The target was a polymerase nucleotidyl transferase domain-containing protein from Brevibacterium.

Target sequence: MRSEAESEMLRLVRSHASELIDSLAELGGRDISVFGSVARGEDGPDSDVDLLVDLDESVGLFRLLEMRAVAEQILGRKVDVIPRRDLKAEVLEAALLDEYRL

Starting antibody Fv (VH and VL, each numbered sequentially): VH: QVQLQQPGAELVKPGASVKLSCKASGYTFTDYAMNWVKQRPGQGLEWIGNVFVRTLIINYNEKFKNKATLTVDTSSSTAYMQLSSLTSDDSAFYYCVRSENDTLAYWGQGTLVTVSA VL: EIVMTQAAPSVPVTPGESVSISCRSSKSLLYINGYTYLNWFLQRPGQSPQLLIYRVSNRFSGVPDRFSGSGSETAFTLRTSRVEAEDVGVYYCMQTLEFPFTFGSGTKLELK

The predicted pose of the binder on its target:
Amino acid sequence: MRSEAESEMLRLVRSHASELIDSLAELGGRDISVFGSVARGEDGPDSDVDLLVDLDESVGLFRLLEMRAVAEQILGRKVDVIPRRDLKAEVLEAALLDEYRL
Amino acid sequence: QVQLQQPGAELVKPGASVKLSCKASGYTFTDYAMNWVKQRPGQGLEWIGNVFVRTLIINYNEKFKNKATLTVDTSSSTAYMQLSSLTSDDSAFYYCVRSENDTLAYWGQGTLVTVSA
Amino acid sequence: EIVMTQAAPSVPVTPGESVSISCRSSKSLLYINGYTYLNWFLQRPGQSPQLLIYRVSNRFSGVPDRFSGSGSETAFTLRTSRVEAEDVGVYYCMQTLEFPFTFGSGTKLELK
């Protein structure tokens, strides 16, 4: 079990959750979660933030690149934005066990 | 119908700046990225950068980040590219290009910039 | 940055022939979503470029079905059957997987 006291990065993401949700929704991204090292409390000061999202049907790569850039602007650090539908089943299952839903 | 209107030509002196315009119509300007592409006469194509118009996020090809400045005016549906410190190497066609299908789908007719003393 | 290579600078053709134009990328253009982000453009003399094919094999609206694209990851081919006079021009491949977007050097299709 990860300690919430050890994840300063998760606290940063939570403090911006409303802005992230609203901004990504305008671009076609829904149901945002944090996963990976930040969600597990294993992040270091240089860790990327990994976000899982659901995409509207029409969202292509350019809109996904735009989502990443918006999230990086909001959080002040590198962010990966990864559609849930694009993860292999095994990777998705692992991510869902650790995810922090916004 | 998507249309991107560009002036046909600009004649400029070395060392000056020029601001190229691209007037968009036939679609919702803020829904799509606007790209800029350089083509020297008789030569190939180079992507300069783009603006994601909704968010005003700008991405530059590193080769051009000290040459080109991209802006938009959403009230007039117009994209701009300013080229600074012009040299003969900047003499080229410059196209604005609206994205679609994650590629460069709709091209303006281009502006020929000629840099001459 | 991704280097796009079109080895043939020109291809002479006779009207009515079929022709193929090749393009290679310095890295895979396959993205995790299963799509490959390779595009083809035609620039006819005196005109701006026009999109022909996106994501390897999808014809853009209004493009004749004699144009087709194929390939995978790093190696791509544009084919046009029964070449017409209006098909003369320079063909460019281009990747949109990552910034900066990059073009091949072009392959000129010339009538003999």

All structures and binding effects described here were computed rather than measured.

The first round made VL T96E+F101L in CDR-L3, which, from what the model said, likely diminished binding greatly relative to the starting design, the initial template. VL Thr96 and Phe101 had both rested against target Phe62, and the variant had no reliable pose. A charge beside that ring or the loss of an aromatic partner may have been responsible. Both edits were discarded.

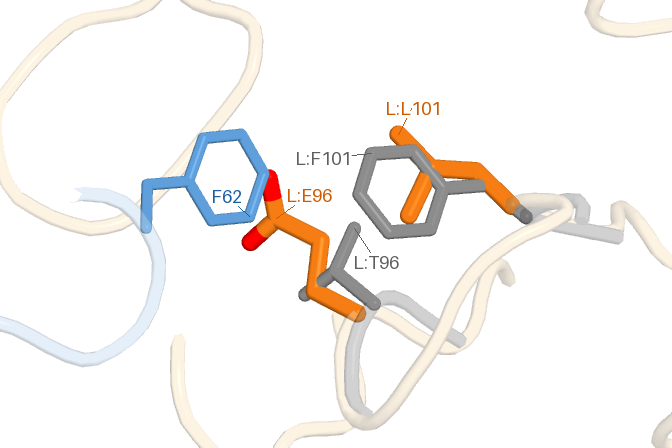
VL T96E+F101L, laid onto the earlier pose near target Phe62, with old side chains gray, new ones orange and target residues blue. The close-ups each come from a single predicted structure, whose polar contacts are dashed; the text goes by what most predictions agree on, which may be fewer bonds.

After VH E100D+N101R in CDR-H3, modelled binding moved upward. Neither original residue had held a steady contact. VH Asp100 only grazed target Phe62, but VH Arg101 hydrogen-bonded to the backbone of the target loop at Glu57, Ser58 and Val59, packed on Gly60, and paired backbone to backbone with Leu61 and Phe62. Arginine's long reach and multiple hydrogen-bond donors plausibly suited the loop's carbonyls, despite the like charge of nearby target Arg85. The pair entered the template together.

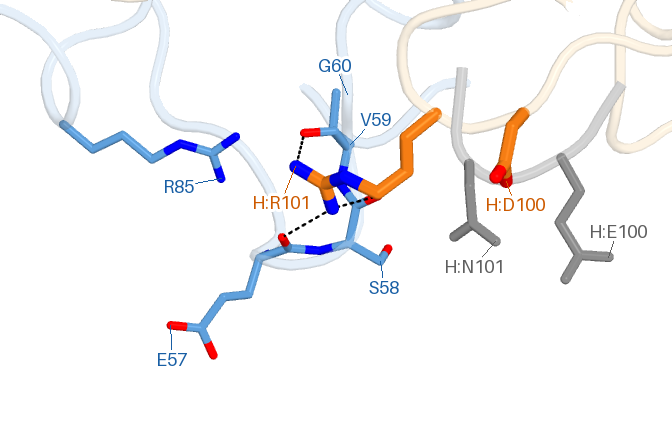
VH E100D+N101R, with target Glu57, Ser58, Val59, Gly60 and Arg85.

VH R101I, checked in silico, looked like a severe downgrade. Where arginine had bonded to the target loop, the shorter, branched isoleucine offered no side-chain donors, and no dependable pose emerged. This single edit pointed to a need for polar reach at that position, and the template kept VH Arg101.

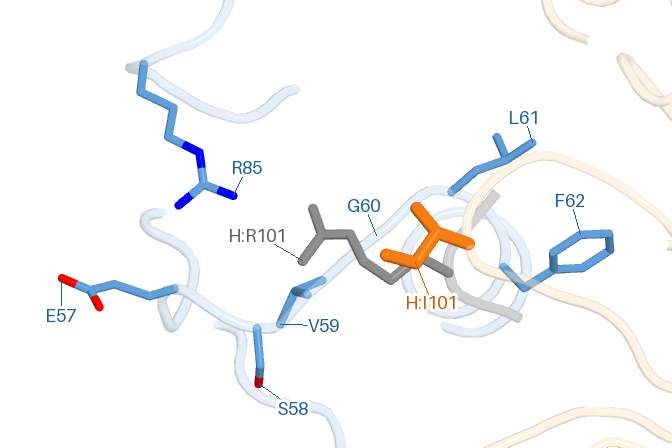
VH R101I, with target Glu57 through Phe62 and Arg85.

With VH R101T+D102H+T103S, predicted affinity was seemingly lower than the template's. VH Thr101 retained only a backbone bond to target Leu61. VH Asp102 had packed on Leu61 and hydrogen-bonded to its backbone, whereas histidine merely brushed it. Position 103 stayed marginal against target Phe62. New VL contacts with target Asp80 and Arg68 apparently did not make up for the thinner CDR-H3 bonding, and the edits were dropped.

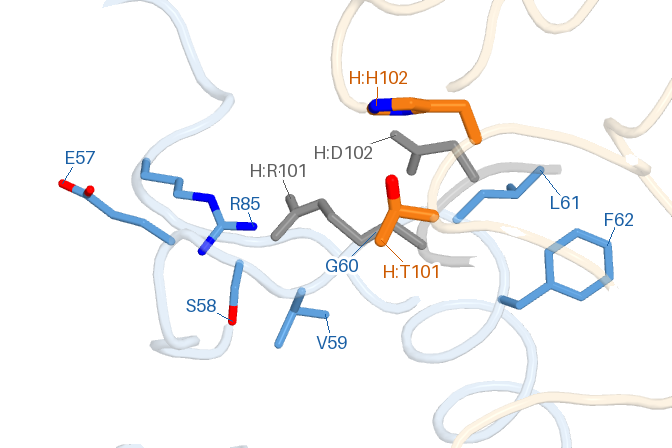
VH R101T+D102H, with target Glu57 through Phe62 and Arg85.

VH F52W+D100Q with VL N33D was expected to lower affinity sharply. In the template, VH Phe52 of CDR-H2 lay against target Phe62, Leu65 and Glu66, VH Asp100 grazed Phe62, and VL Asn33 of CDR-L1 met target Asp86. The variant could not be placed with confidence. Tryptophan may have crowded the helix, but the three effects were inseparable, and none of the edits was kept.

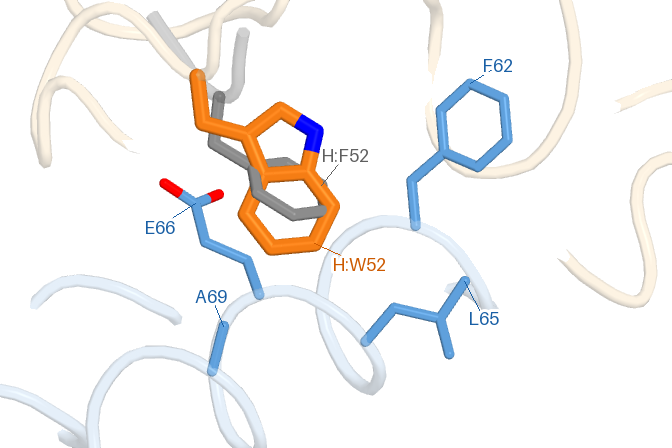
VH F52W, with target Phe62, Leu65, Glu66 and Ala69.

The next round combined VH T103F with VL Y37S+F101Y, which the model indicated likely weakened binding greatly. No convincing pose remained. The edits added bulk where VH Thr103 had skimmed target Phe62, removed the VL Tyr37 ring from target Leu61, and put a hydroxyl on the ring facing target Phe62 and Leu65. Any of these could have disturbed the hydrophobic fit, and the template stood.

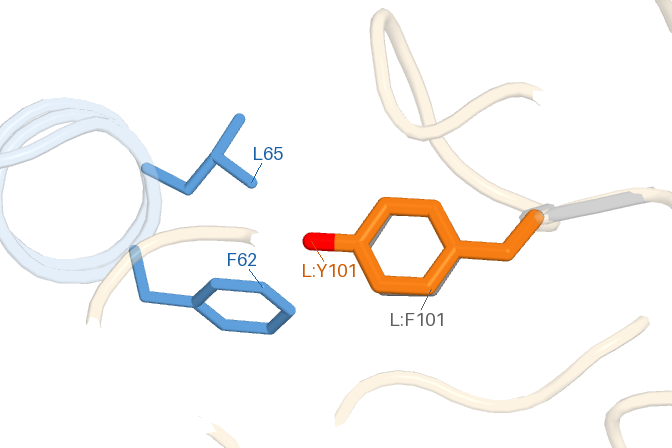
VL F101Y, laid onto the earlier pose near target Phe62 and Leu65.

Following VH R101E with VL F99Y, binding moved downward, per the model. VH Glu101 preserved the backbone pairing with target Leu61 and Phe62 but lost the loop contacts, as might be expected of a carboxylate facing carbonyl oxygens. VL Tyr99 only brushed target Leu65, on which phenylalanine had packed. VH Thr55 and Asp102 also lost contacts, and the combination was set aside.

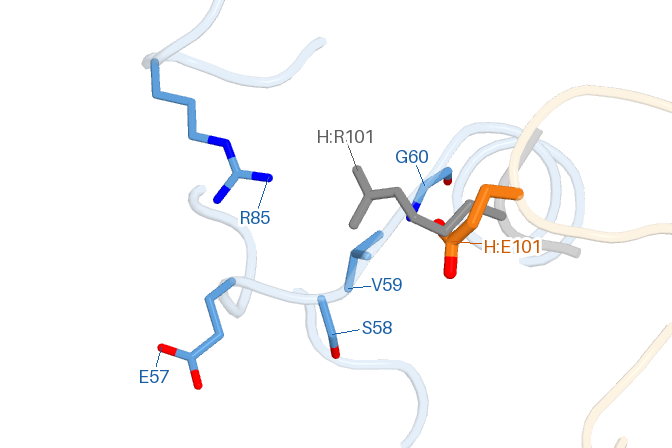
VH R101E, with target Glu57, Ser58, Val59, Gly60 and Arg85.

An in silico check of VH D31Y+S99M suggested a major downgrade. VH Asp31 of CDR-H1 had bonded through its backbone to target Arg63, and the small VH Ser99 of CDR-H3 had sat against target Phe62. With both enlarged, the model found no trustworthy pose. Methionine may have lacked room, although the tyrosine could also have been responsible. Neither was retained.

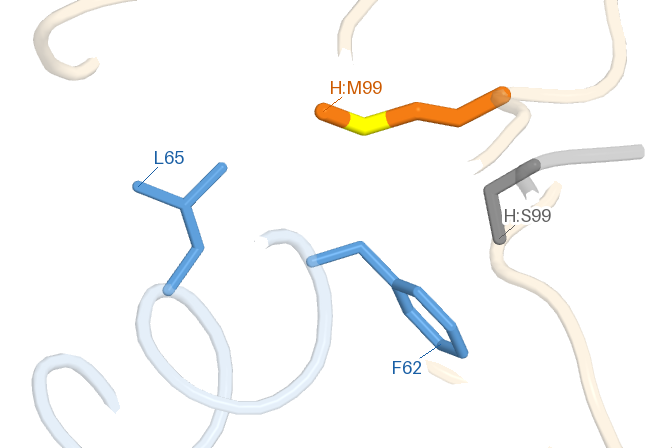
VH S99M, with target Phe62 and Leu65.

The VH R101Q variant's computed affinity appeared far lower than the template's. Glutamine maintained the backbone pairing with target Leu61 and Phe62 but none of the contacts from Glu57 to Gly60. VH Thr55 and Ile57 also lost target Val70 and Gln73, respectively, while VL Tyr31 gained target Arg68 and Asp80, suggesting a shifted pose. A shorter, neutral donor seemed a poor substitute, so arginine stayed.

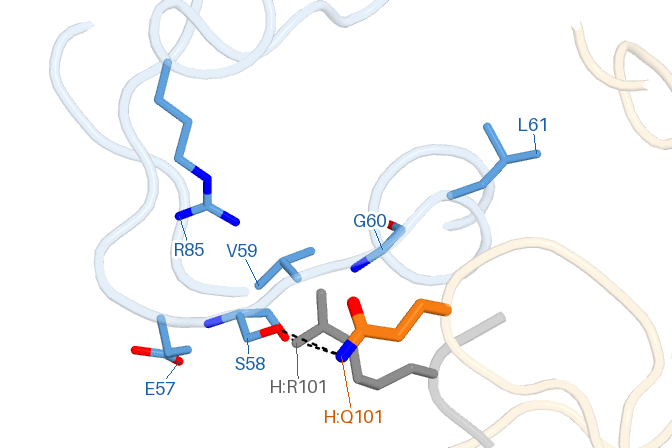
VH R101Q, with target Glu57 through Leu61 and Arg85.

VL F99Y on its own was expected to raise affinity. Tyrosine packed on target Leu65 as phenylalanine had, while VH Thr55 lost contacts with target Leu27 and Glu66, and VL Tyr31 lost a bond to target Val81. The contacts therefore did not explain the gain. The result did suggest that VH R101E had caused the earlier combination's decline. VL Tyr99 joined the template.

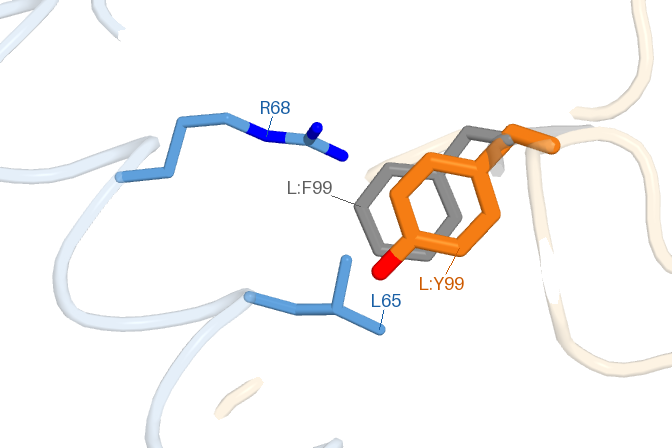
VL F99Y, with target Leu65 and Arg68.

According to the model, VH V53P with VL N33I+L97V likely enhanced binding. VL Asn33 had packed only on target Asp86, whereas isoleucine also reached Leu64 and Pro83, nonpolar neighbours suited to its side chain. VL Tyr31 gained packing on target Leu61, while VH Phe52 and Asp102 lost some of theirs. VH position 53 and VL position 97 made no steady contact before or after, but could have influenced loop shape. No edit could be credited alone, and all three were carried forward.

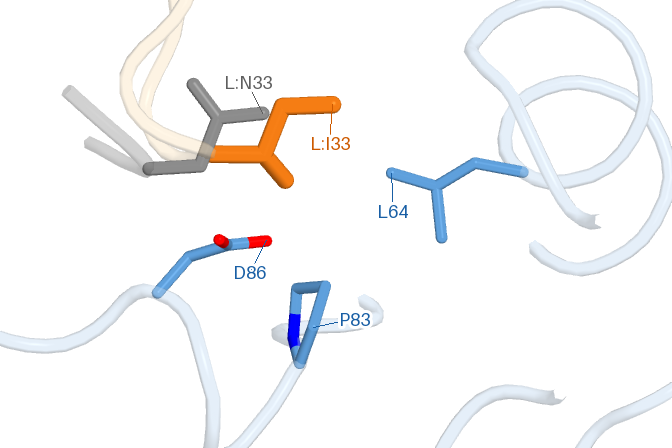
VL N33I, with target Leu64, Pro83 and Asp86.

After VH D102S, predicted binding moved neither appreciably up nor down. Serine gave up aspartate's hydrogen bond to the backbone of target Leu61 and only skimmed Leu61 and Phe62. Meanwhile, VH Arg101 regained a bond to target Ser58 and no longer lay close to target Arg85, which may have compensated. The template retained aspartate.

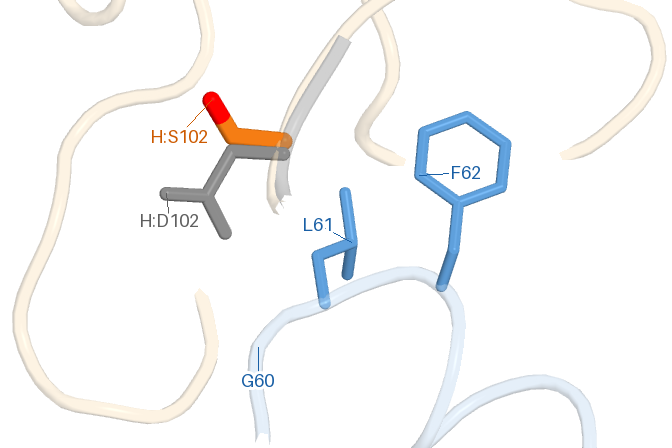
VH D102S, with target Gly60, Leu61 and Phe62.

Tested in silico, VH R101Q with VL I33G+Y99F looked like a downgrade. Glutamine bonded to the backbone of target Ser58 but lost arginine's contacts with Glu57, Val59 and Gly60. VL Gly33 exchanged isoleucine's packing for a backbone bond to target Asp86, and VL Phe99 still lay on target Leu65. The decline agreed with the earlier single edits at VH 101 and VL 99, leaving glycine's share uncertain. The template was unchanged.

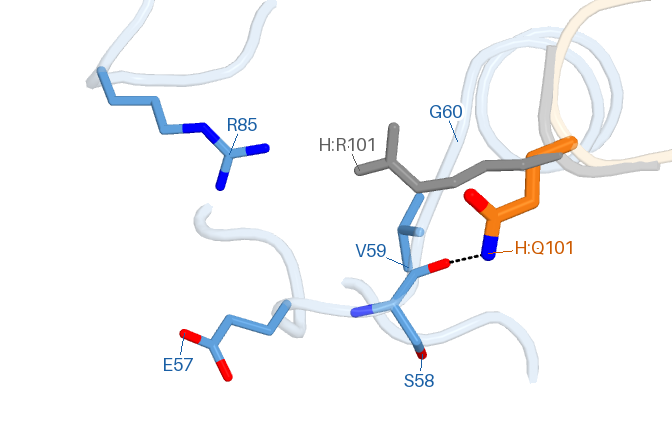
VH R101Q, with target Glu57, Ser58, Val59, Gly60 and Arg85.

For VH I57Y+R101K, modelled affinity seemed lower than the template's. VH Ile57 in CDR-H2 had spanned target Ala69, Val70 and Gln73, but tyrosine met only Ala69. Lysine kept the positive charge, the packing on target Gly60 and the backbone pairing, yet lacked the bonds to target Glu57 and Val59. Charge alone apparently could not reproduce arginine's bonding, although either edit could have caused the decline. Both were discarded.

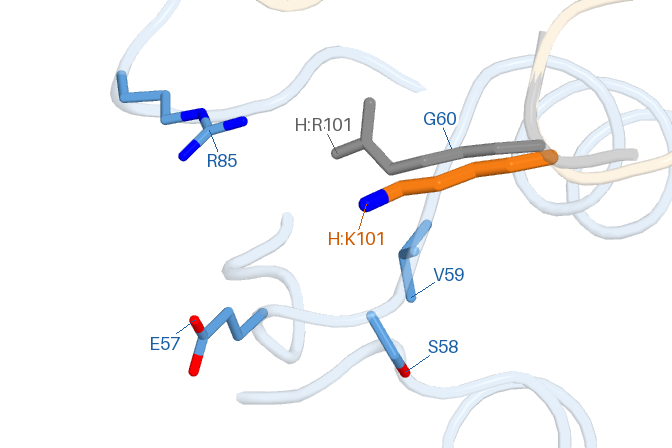
VH R101K, with target Glu57, Ser58, Val59, Gly60 and Arg85.

VL I33D was expected to leave affinity essentially intact. Aspartate still packed on target Leu64 and Pro83 but lost contact with the like-charged Asp86, while VL Ile32 gained target Ile82. The position thus seemed not to require a hydrophobic side chain, a caution against crediting isoleucine for the earlier gain. The template kept VL Ile33.

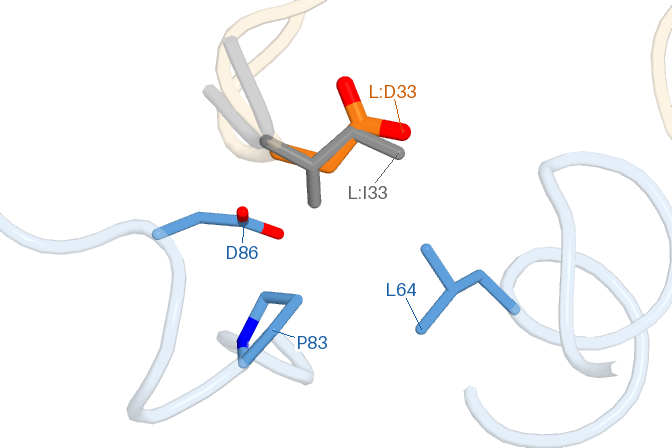
VL I33D, with target Leu64, Pro83 and Asp86.

The best design carried VH V53P+E100D+N101R and VL N33I+L97V+F99Y. It was predicted to bind far better than the starting design, with a confidently modelled interface.

Final sequence: VH: QVQLQQPGAELVKPGASVKLSCKASGYTFTDYAMNWVKQRPGQGLEWIGNVFPRTLIINYNEKFKNKATLTVDTSSSTAYMQLSSLTSDDSAFYYCVRSDRDTLAYWGQGTLVTVSA VL: EIVMTQAAPSVPVTPGESVSISCRSSKSLLYIIGYTYLNWFLQRPGQSPQLLIYRVSNRFSGVPDRFSGSGSETAFTLRTSRVEAEDVGVYYCMQTVEYPFTFGSGTKLELK

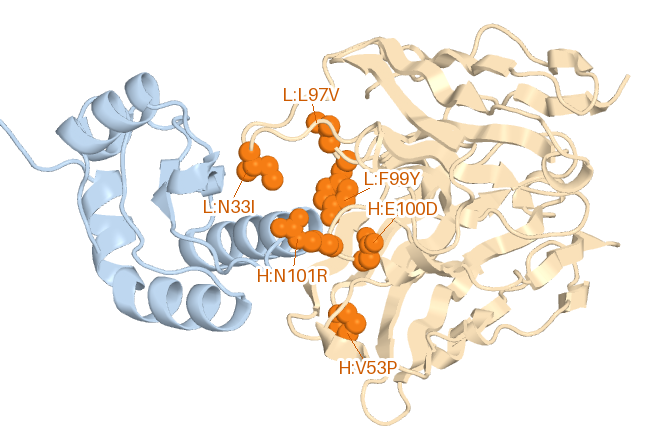
The whole final complex, with the target pale blue, the binder pale orange and side chains differing from the start as orange spheres.

Against this target, the predictions most clearly favored arginine at VH 101, donating hydrogen bonds to the backbone of the target's Glu57 to Gly60 loop while its own backbone paired with Leu61 and Phe62. Isoleucine and glutamine there were strongly disfavored, and threonine, glutamate and lysine each appeared only in variants predicted to bind less well.

They also favored aromatic cover for the target's hydrophobic helix face: VL Tyr31 and Tyr37 on Leu61, VH Phe52 and VL Phe101 on Phe62, and tyrosine over phenylalanine at VL 99 on Leu65. The small VH Ser99 sat against Phe62, while VH Thr55 hydrogen-bonded to target Glu66 and VH Ile57 covered target Ala69, Val70 and Gln73. Combinations that added bulk or charge around Phe62 fared very poorly, so the predictions argued for preserving that fit. They allowed more freedom at VH 102, where aspartate or serine served, and at VL 33, where isoleucine or aspartate could pack on target Leu64 and Pro83.